Mutating an antibody Fv against a bacterial SCP2 domain-containing protein

The target, a bacterial SCP2 domain-containing protein: MSLKELFAGLQEKINSDPSKIAGIAATYQFCLSGEGGGDYNVVFADGTGQVNEGLADNANITIRMEAVDFLDLTTGKLDAMGAFMTGKLKVEGDMSLAMRLQGLLG

The starting antibody Fv: VH: QVQLVQSGAEVKKPGSSVKVSCKASGYTGTRLIISWVRQAPGQGLEYLGIIFIKKGTPNYNEKFKGRVTITADKSTSTAYMELSSLRSEDTAVYYCARDEGDPEYWSFGIEVWGQGTMVTVSS VL: DVVMTQSPLSLPVTLGQPASISCRSSQSFHHSNGNISLYWFQQRPGQSPRRLIYKGSNRDSGVPDRFSGSGSGTDFTLKISRVEAEDVGVYYCMQSVQAPQTFGQGTKLEIK

Computed backbone of the complex, before any changes:
């Protein structure tokens, strides 16, 4: 599964169940390195979320991972807390927003 | 309530290895996460690595990569740290510590420490 | 690695007087929910470290209320409102903002 397919699926998930994003007002930036990598952002505002390719102007939180590890994160092979504690997942910006990460991706 | 009991002091020669054990008891919850930290005499604290006991997956401070091996026995809730190619500067007290990992609160940090294991490397 | 710098490194204090220990990080801590990934430990002579403060300002179980933690961004402080004889030891801050976890150099508190 490519990152493009994965983020398209995330957009569909957000559209189909807006209750999962209720109360989120933030921009999440994903900077995914290595083979098959790329940059994506998700803008949550007004009870909606919009997935975009590329870099956002002002992200509230930035997640940095290798693309292969990110795929493992989204499939449940790797959990977000474990990845963070071992350095496979790096967080910049508002750390409190990271607690939503596992629920948003899974 | 959580207790960490470590193996006893060791005296080793340069070039040898040491394996320190850390047995956890009295914990509740779904994760048992053990960190290893050392303290040379009169010095500060230095992080070595971490292991998730149930998964058996370790991660290491890059400074010690290639010399440190962290393993676990999930049936006994015991973690092990082995340091090879010992040098005199490896003389230190080696601590295991329970690291807090709670995704609900995004909470990370050392919660409880073992009693420490003195490792002396001398010729 | 995130560098944690403590000051002072040596802190002689008169019994009953306040003490203050500073910890500065090389990376800004940003937590809108107030759960700052900054911890304080006390190590009495000959003993293992003991957690005093977790998540920036929360006292651990059994820690006297004369200990308090505060701060944000890059600047953090541990305060002891009235130093007692049992407070002798070395105090360390620790960050969990980014792996590997790193400690300050330690502050040795002594009664003068």
């Amino acid at each position: 599964m490519s990152l493009k397919e994965l983020f398209a699926g995330l957009q569909e998930k957000i559209n189909s169940d807006p209750s999962k994003i209720a109360g989120i007002a933030a921009t999440y930036q994903f900077c995914l390195s290595g083979e098959g990598g790329g940059d994506y952002n998700v803008v949550f505002a007004d009870g909606t979320g919009q997935v975009n390719e590329g870099l956002a102007d002002n992200a509230n939180i930035t997640i940095r991972m290798e693309a292969v590890d990110f795929l493992d994160l989204t499939t449940g092979k790797l959990d977000a807390m474990g990845a963070f504690m071992t350095g496979k997942l790096k967080v910049e910006g508002d750390m409190s927003l990271a607690m939503r990460l596992q629920g948003l991706l899974g | 309530q959580v207790q960490l009991v470590q193996s006893g002091a060791e005296v080793k020669k340069p070039g040898s290895s040491v394996k320190v054990s850390c047995k956890a008891s009295g914990y509740t919850g779904t994760r048992l996460i053990i960190s290893w930290v050392r303290q040379a005499p009169g010095q500060g604290l230095e992080y070595l690595g971490i292991i998730f006991i149930k998964k058996g997956t370790p991660n290491y401070n890059e400074k010690f990569k290639g010399r440190v091996t962290i393993t676990a026995d999930k049936s006994t809730s015991t973690a092990y740290m082995e340091l090879s190619s010992l040098r005199s500067e490896d003389t230190a007290v080696y601590y295991c510590a329970r690291d807090e990992g709670d995704p609900e609160y995004w909470s990370f940090g050392i919660e409880v420490w073992g009693q420490g294991t003195m490792v002396t490397v001398s010729s | 690695d995130v560098v944690m710098t403590q000051s002072p490194l040596s802190l002689p204090v008169t019994l009953g007087q306040p003490a203050s220990i500073s910890c500065r990080s090389s990376q800004s801590f940003h937590h809108s929910n107030g759960n700052i990934s900054l911890y304080w430990f006390q190590q009495r002579p000959g003993q293992s470290p003991r957690r005093l403060i977790y998540k920036g300002s929360n006292r651990d179980s059994g820690v006297p209320d004369r200990f308090s933690g505060s701060g944000s961004g890059t600047d953090f402080t541990l305060k002891i409102s009235r130093v007692e004889a049992e407070d002798v030891g070395v105090y360390y801050c620790m960050q969990s903002v980014q792996a590997p976890q790193t400690f300050g150099q330690g502050t040795k508190l002594e009664i003068k």

Residues are numbered sequentially along each chain shown, not by an antibody scheme. All structures and changes in binding here are computed, not measured.

The site is largely helical and nonpolar, built around target Met81, Phe84 and Met85. In the starting model the heavy chain covers this patch and reaches target Asp79 and Thr86 beside it. The first light-chain binding loop, CDR-L1, meets the target from Gly93 to Ser96.

1. Q: What does heavy-chain Trp106→Tyr do in CDR-H3? A: It is expected to reduce affinity. The tryptophan lies against target Ala80, Met81, Phe84, Ala98 and Met99, and tyrosine keeps all of these except Met81. The smaller, more polar ring probably covers this broad hydrophobic surface less well. The starting design remains the parent sequence, the best so far and the base for the next mutant.

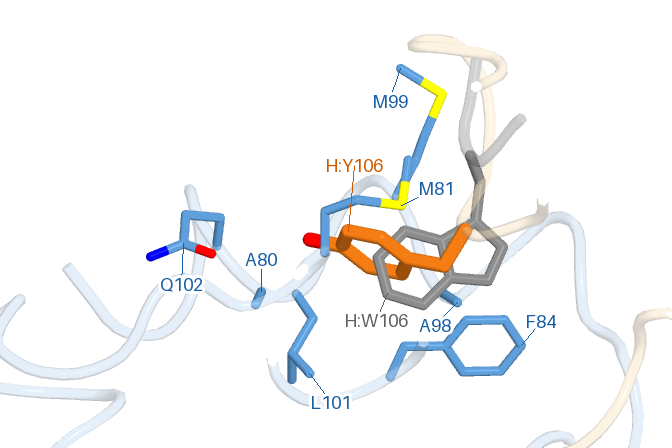
Heavy-chain Trp106→Tyr, with the old side chain in gray, the new one in orange, and target residues including Ala80, Met81, Phe84, Ala98 and Met99 in blue. In every panel, a dashed line is a polar contact in that particular model; only those that persist from model to model count as bonds in the text.

2. Q: How does light-chain Gln98→Val fare in CDR-L3? A: Predicted binding is about the same, so glutamine stays. It only grazes target Phe84, Lys90 and Val91, and valine makes no lasting contact. Packing appears elsewhere, including light-chain Val97 against target Met95, but brings no net gain. This position seems peripheral.

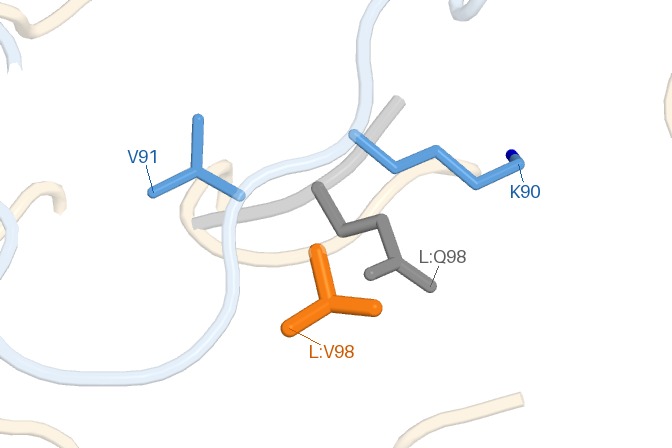
Light-chain Gln98→Val, shown with target Lys90 and Val91.

3. Q: What happens with heavy-chain Phe108→Glu in CDR-H3? A: The calculation disfavors it, and the parent sequence is kept. Phenylalanine rests on target Met81, Phe84 and Met85, whereas the mutant cannot be placed reliably, leaving its contacts unknown. A likely problem is the cost of taking a charged carboxylate out of water and setting it among nonpolar side chains.

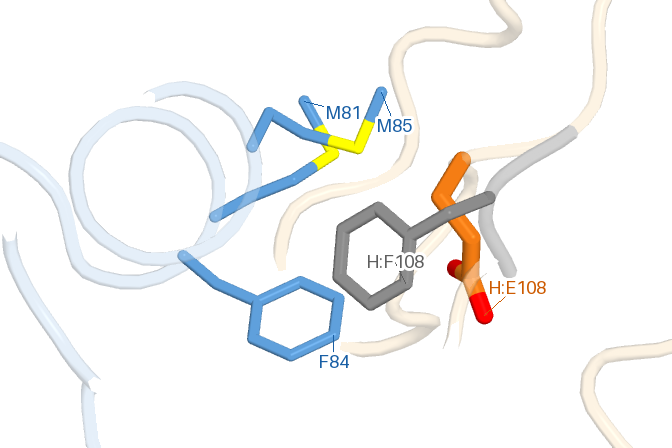
Heavy-chain Phe108→Glu, shown with target Met81, Phe84 and Met85.

4. Q: What is the effect of light-chain His30→Asn in CDR-L1? A: The mutation is roughly neutral in the calculation and is not adopted. Histidine sits against target Gly93 and Asp94, and its backbone hydrogen-bonds to that of target Met95. Asparagine merely brushes Gly93 and Met95. Heavy-chain Phe52 also loses target Met85, but new contacts may compensate, including a hydrogen bond from heavy-chain Lys55 to the backbone of target Lys77.

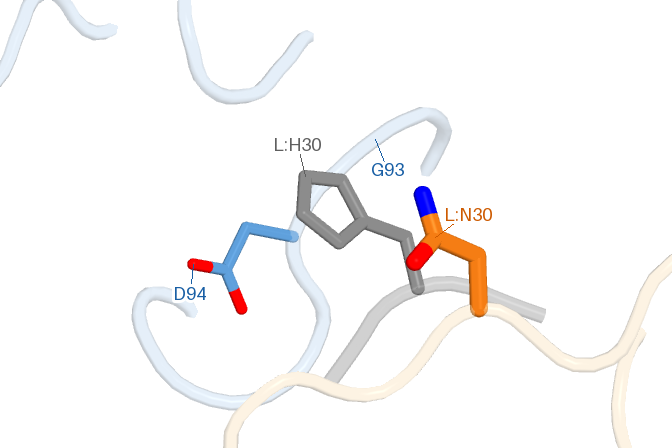
Light-chain His30→Asn, shown with target Gly93 and Asp94.

5. Q: How does heavy-chain Phe108→Tyr fare? A: It is expected to enhance affinity, and this mutant becomes the parent sequence. Tyrosine meets the same target residues, Met81, Phe84 and Met85, while heavy-chain Trp106 now also reaches target Met95. Unlike glutamate, tyrosine preserves the aromatic face and adds polarity without charge. The benefit may come from a subtle change in how the loop sits.

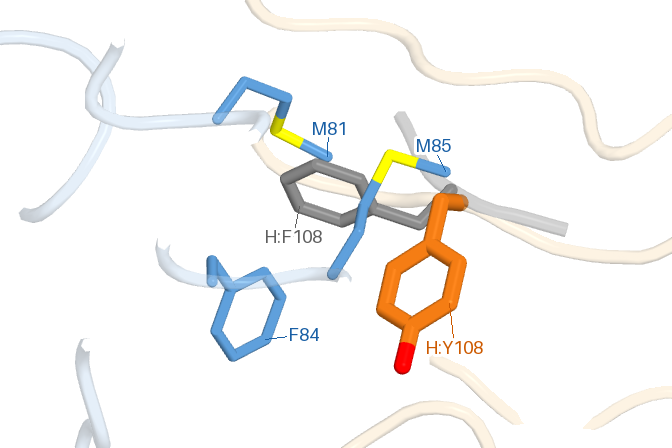
Heavy-chain Phe108→Tyr, shown with target Met81, Phe84 and Met85.

6. Q: What does light-chain Ser96→Arg do in CDR-L3? A: This mutation is expected to hurt, so serine stays. Serine lightly touches target Phe84, and arginine adds only glancing contact with target Met85 and Met95. Although heavy-chain Lys55 gains a salt bridge to target Asp79, heavy-chain Asp99, Trp106 and Tyr108 lose target Met85, Met95 and Phe84, respectively. The long, charged side chain may be crowding CDR-H3 out of position.

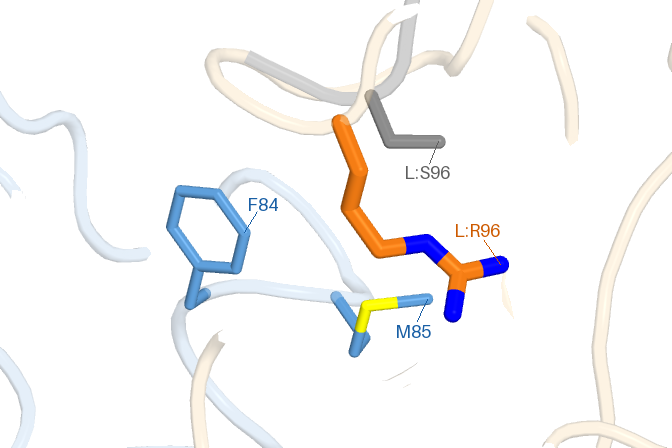
Light-chain Ser96→Arg, shown with target Phe84 and Met85.

7. Q: What follows from heavy-chain Asp99→Pro in CDR-H3? A: Affinity is predicted to fall, and the mutation is dropped. Both residues lie against target Met85, so the contacts do not explain the difference. Proline restricts the backbone and removes its amide hydrogen, which could disturb the base of the loop.

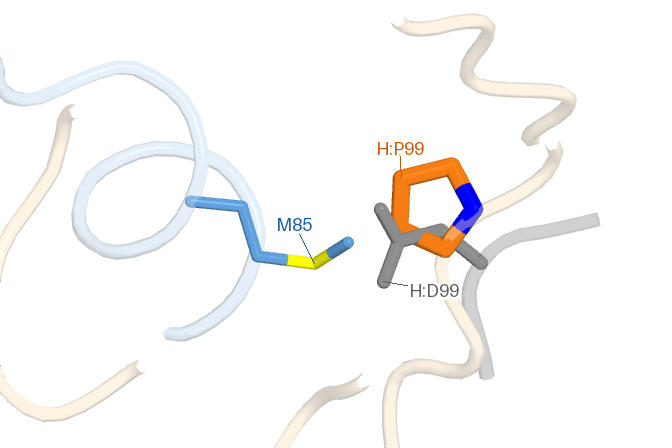
Heavy-chain Asp99→Pro, shown with target Met85.

8. Q: How does heavy-chain Ile33→Leu fare in CDR-H1? A: It is disfavored by the calculation, and isoleucine is retained. Either side chain contacts target Met85, leaving no obvious cause. The two are isomers, but isoleucine branches closer to the backbone, and that shape may fit better beside the methionine.

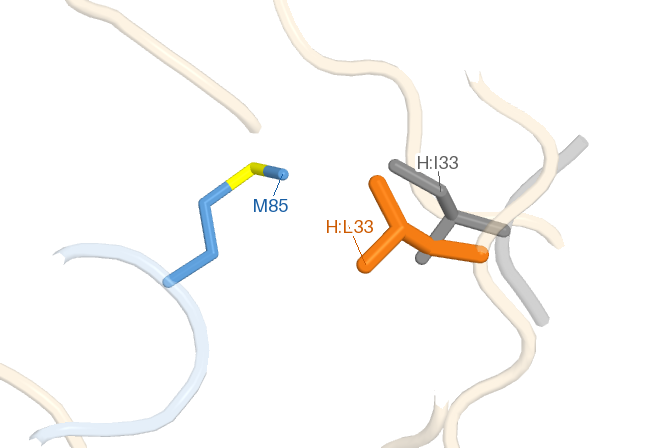
Heavy-chain Ile33→Leu, shown with target Met85.

9. Q: What is the effect of heavy-chain Pro58→Thr in CDR-H2? A: It is expected to help, and it joins heavy-chain Tyr108 in the parent sequence. Neither proline nor threonine stays in contact with the target, so direct interactions offer no explanation. Perhaps releasing the proline's constraint lets neighbors such as heavy-chain Asn59 settle more comfortably.

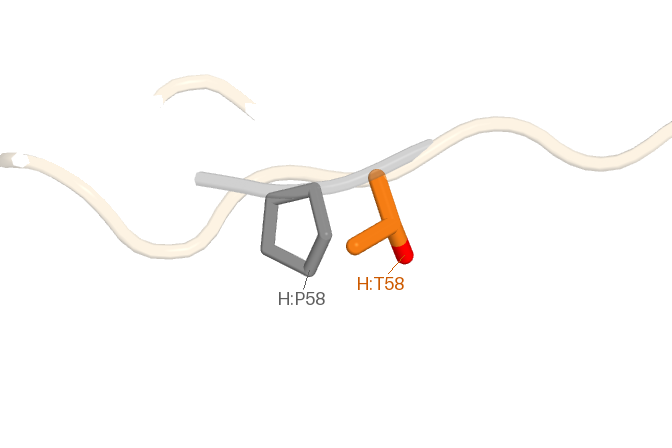
Heavy-chain Pro58→Thr, with no target residue near enough to be drawn.

10. Q: What happens with heavy-chain Phe52→Leu in CDR-H2? A: The calculation sees little difference, and the parent sequence stands. Leucine covers target Gly82, Met85 and Thr86, as phenylalanine does. Other contacts shuffle: heavy-chain Thr57 gains target Thr86, heavy-chain Asp99 loses target Met85, and light-chain His31 replaces light-chain Asn33 against target Ser96. Hydrophobic bulk seems sufficient here, with or without a ring.

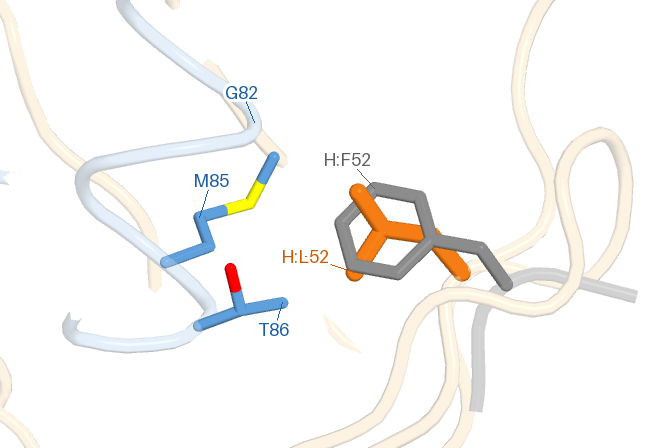
Heavy-chain Phe52→Leu, shown with target Gly82, Met85 and Thr86.

11. Q: What does heavy-chain Asn59→Ile do in CDR-H2? A: It is expected to reduce affinity sharply and is not kept. Asparagine rests against target Thr86 in the parent sequence, and in the starting model it also hydrogen-bonds to that residue's backbone. The mutant's modelled arrangement is too uncertain to read. Isoleucine's branched side chain cannot form hydrogen bonds, so it plausibly suits this polar edge poorly.

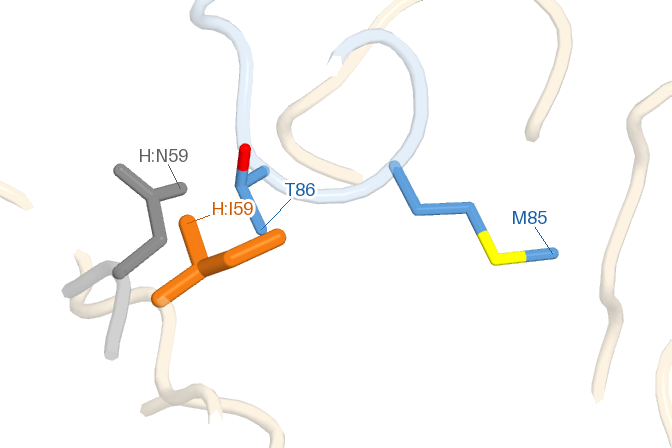
Heavy-chain Asn59→Ile, shown with target Met85 and Thr86.

12. Q: How does heavy-chain Arg31→Leu fare in CDR-H1? A: The calculation strongly disfavors it, so arginine remains. Its salt bridge with target Asp79 gives way to leucine packing against target Met81. Heavy-chain Phe52 also slips off target Met85 and Thr86, and heavy-chain Asp99 off Met85, while heavy-chain Thr57 picks up target Thr86 and Lys88. The charge pair may both attract the target and keep nearby loops aligned, a role the new packing apparently cannot fill.

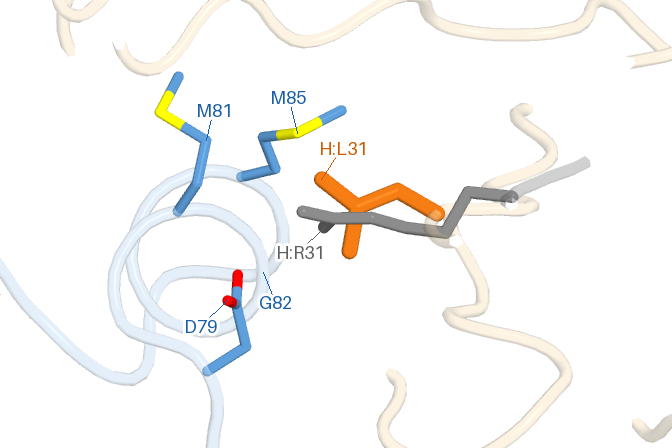
Heavy-chain Arg31→Leu, shown with target Asp79, Met81, Gly82 and Met85.

13. Q: What follows from heavy-chain Pro103→Ile in CDR-H3? A: A large loss of affinity is expected, and the parent sequence is unchanged. Proline nestles against target Met81, but isoleucine only skims target Met81 and Met99. Despite some new contacts elsewhere, heavy-chain Trp106 loses target Met99, and heavy-chain Phe52 loses target Met85 and Thr86. The rigid proline probably supports a loop shape that hydrophobicity alone does not maintain.

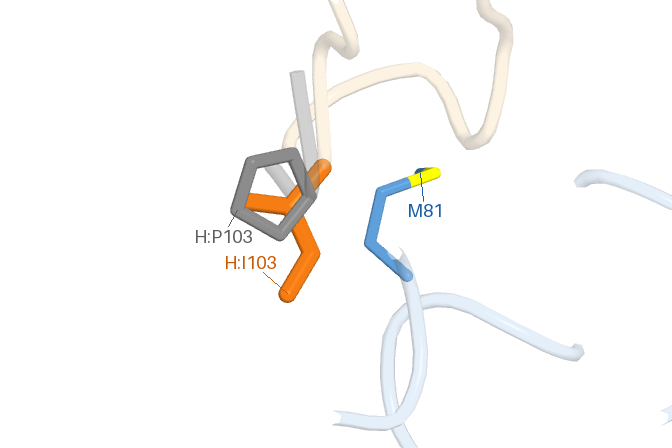
Heavy-chain Pro103→Ile, shown with target Met81.

14. Q: What happens with heavy-chain Gly101→Val in CDR-H3? A: The mutation is favored by the calculation and is carried forward. Glycine, lacking a side chain, scarcely reaches target Met81 and Met85, while valine packs against both. Filling the space beside these flexible, nonpolar methionines seems to outweigh the loss of contact between heavy-chain Asp99 and target Met85.

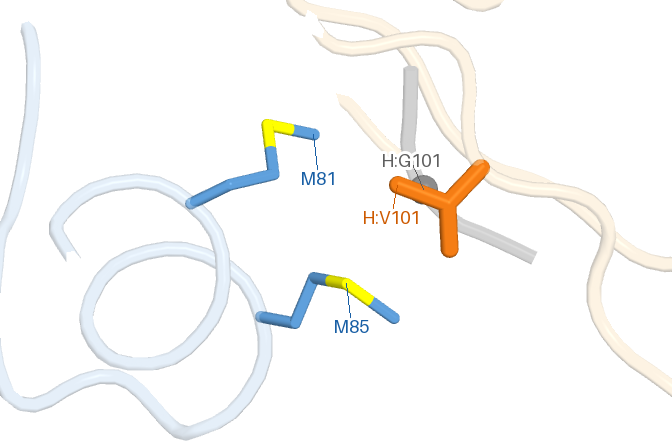
Heavy-chain Gly101→Val, shown with target Met81 and Met85.

The best design of the series combines heavy-chain Pro58→Thr, Gly101→Val and Phe108→Tyr with the starting light chain. It is predicted to bind far better than the start, and its interface is modelled with confidence.

Its sequence: VH: QVQLVQSGAEVKKPGSSVKVSCKASGYTGTRLIISWVRQAPGQGLEYLGIIFIKKGTTNYNEKFKGRVTITADKSTSTAYMELSSLRSEDTAVYYCARDEVDPEYWSYGIEVWGQGTMVTVSS VL: DVVMTQSPLSLPVTLGQPASISCRSSQSFHHSNGNISLYWFQQRPGQSPRRLIYKGSNRDSGVPDRFSGSGSGTDFTLKISRVEAEDVGVYYCMQSVQAPQTFGQGTKLEIK

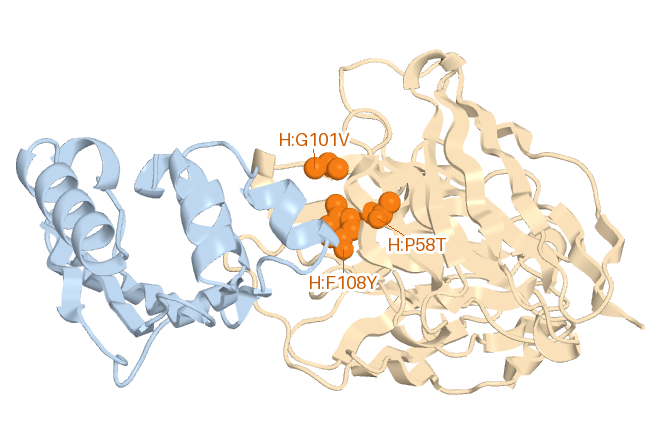
The whole final complex, with the target in pale blue, the antibody in pale orange, and side chains that differ from the start as orange spheres.

For this target, the predictions favor close nonpolar coverage of its Met81, Phe84 and Met85. On the heavy chain, that means a large aromatic at 106, where tryptophan beats tyrosine, along with tyrosine at 108, a compact valine at 101 and isoleucine at 33. Heavy-chain position 52 accepts either phenylalanine or leucine.

Around that core, the calculation favors polar partners: heavy-chain Arg31 for a salt bridge with target Asp79, and heavy-chain Asn59 for a hydrogen bond to the backbone of target Thr86. In the final model, light-chain Ser32 hydrogen-bonds to target Asp94, and light-chain His30, His31 and Val97 gather around target Met95. Loop shape appears to matter too, with proline preferred at heavy-chain 103 but threonine at heavy-chain 58, although neither makes a steady target contact in that model.

The predictions argue most strongly against replacing heavy-chain Arg31, Asn59 or Pro103 with a branched hydrophobic residue. They also discourage a negative charge at heavy-chain 108, proline at heavy-chain 99 and a bulky arginine at light-chain 96.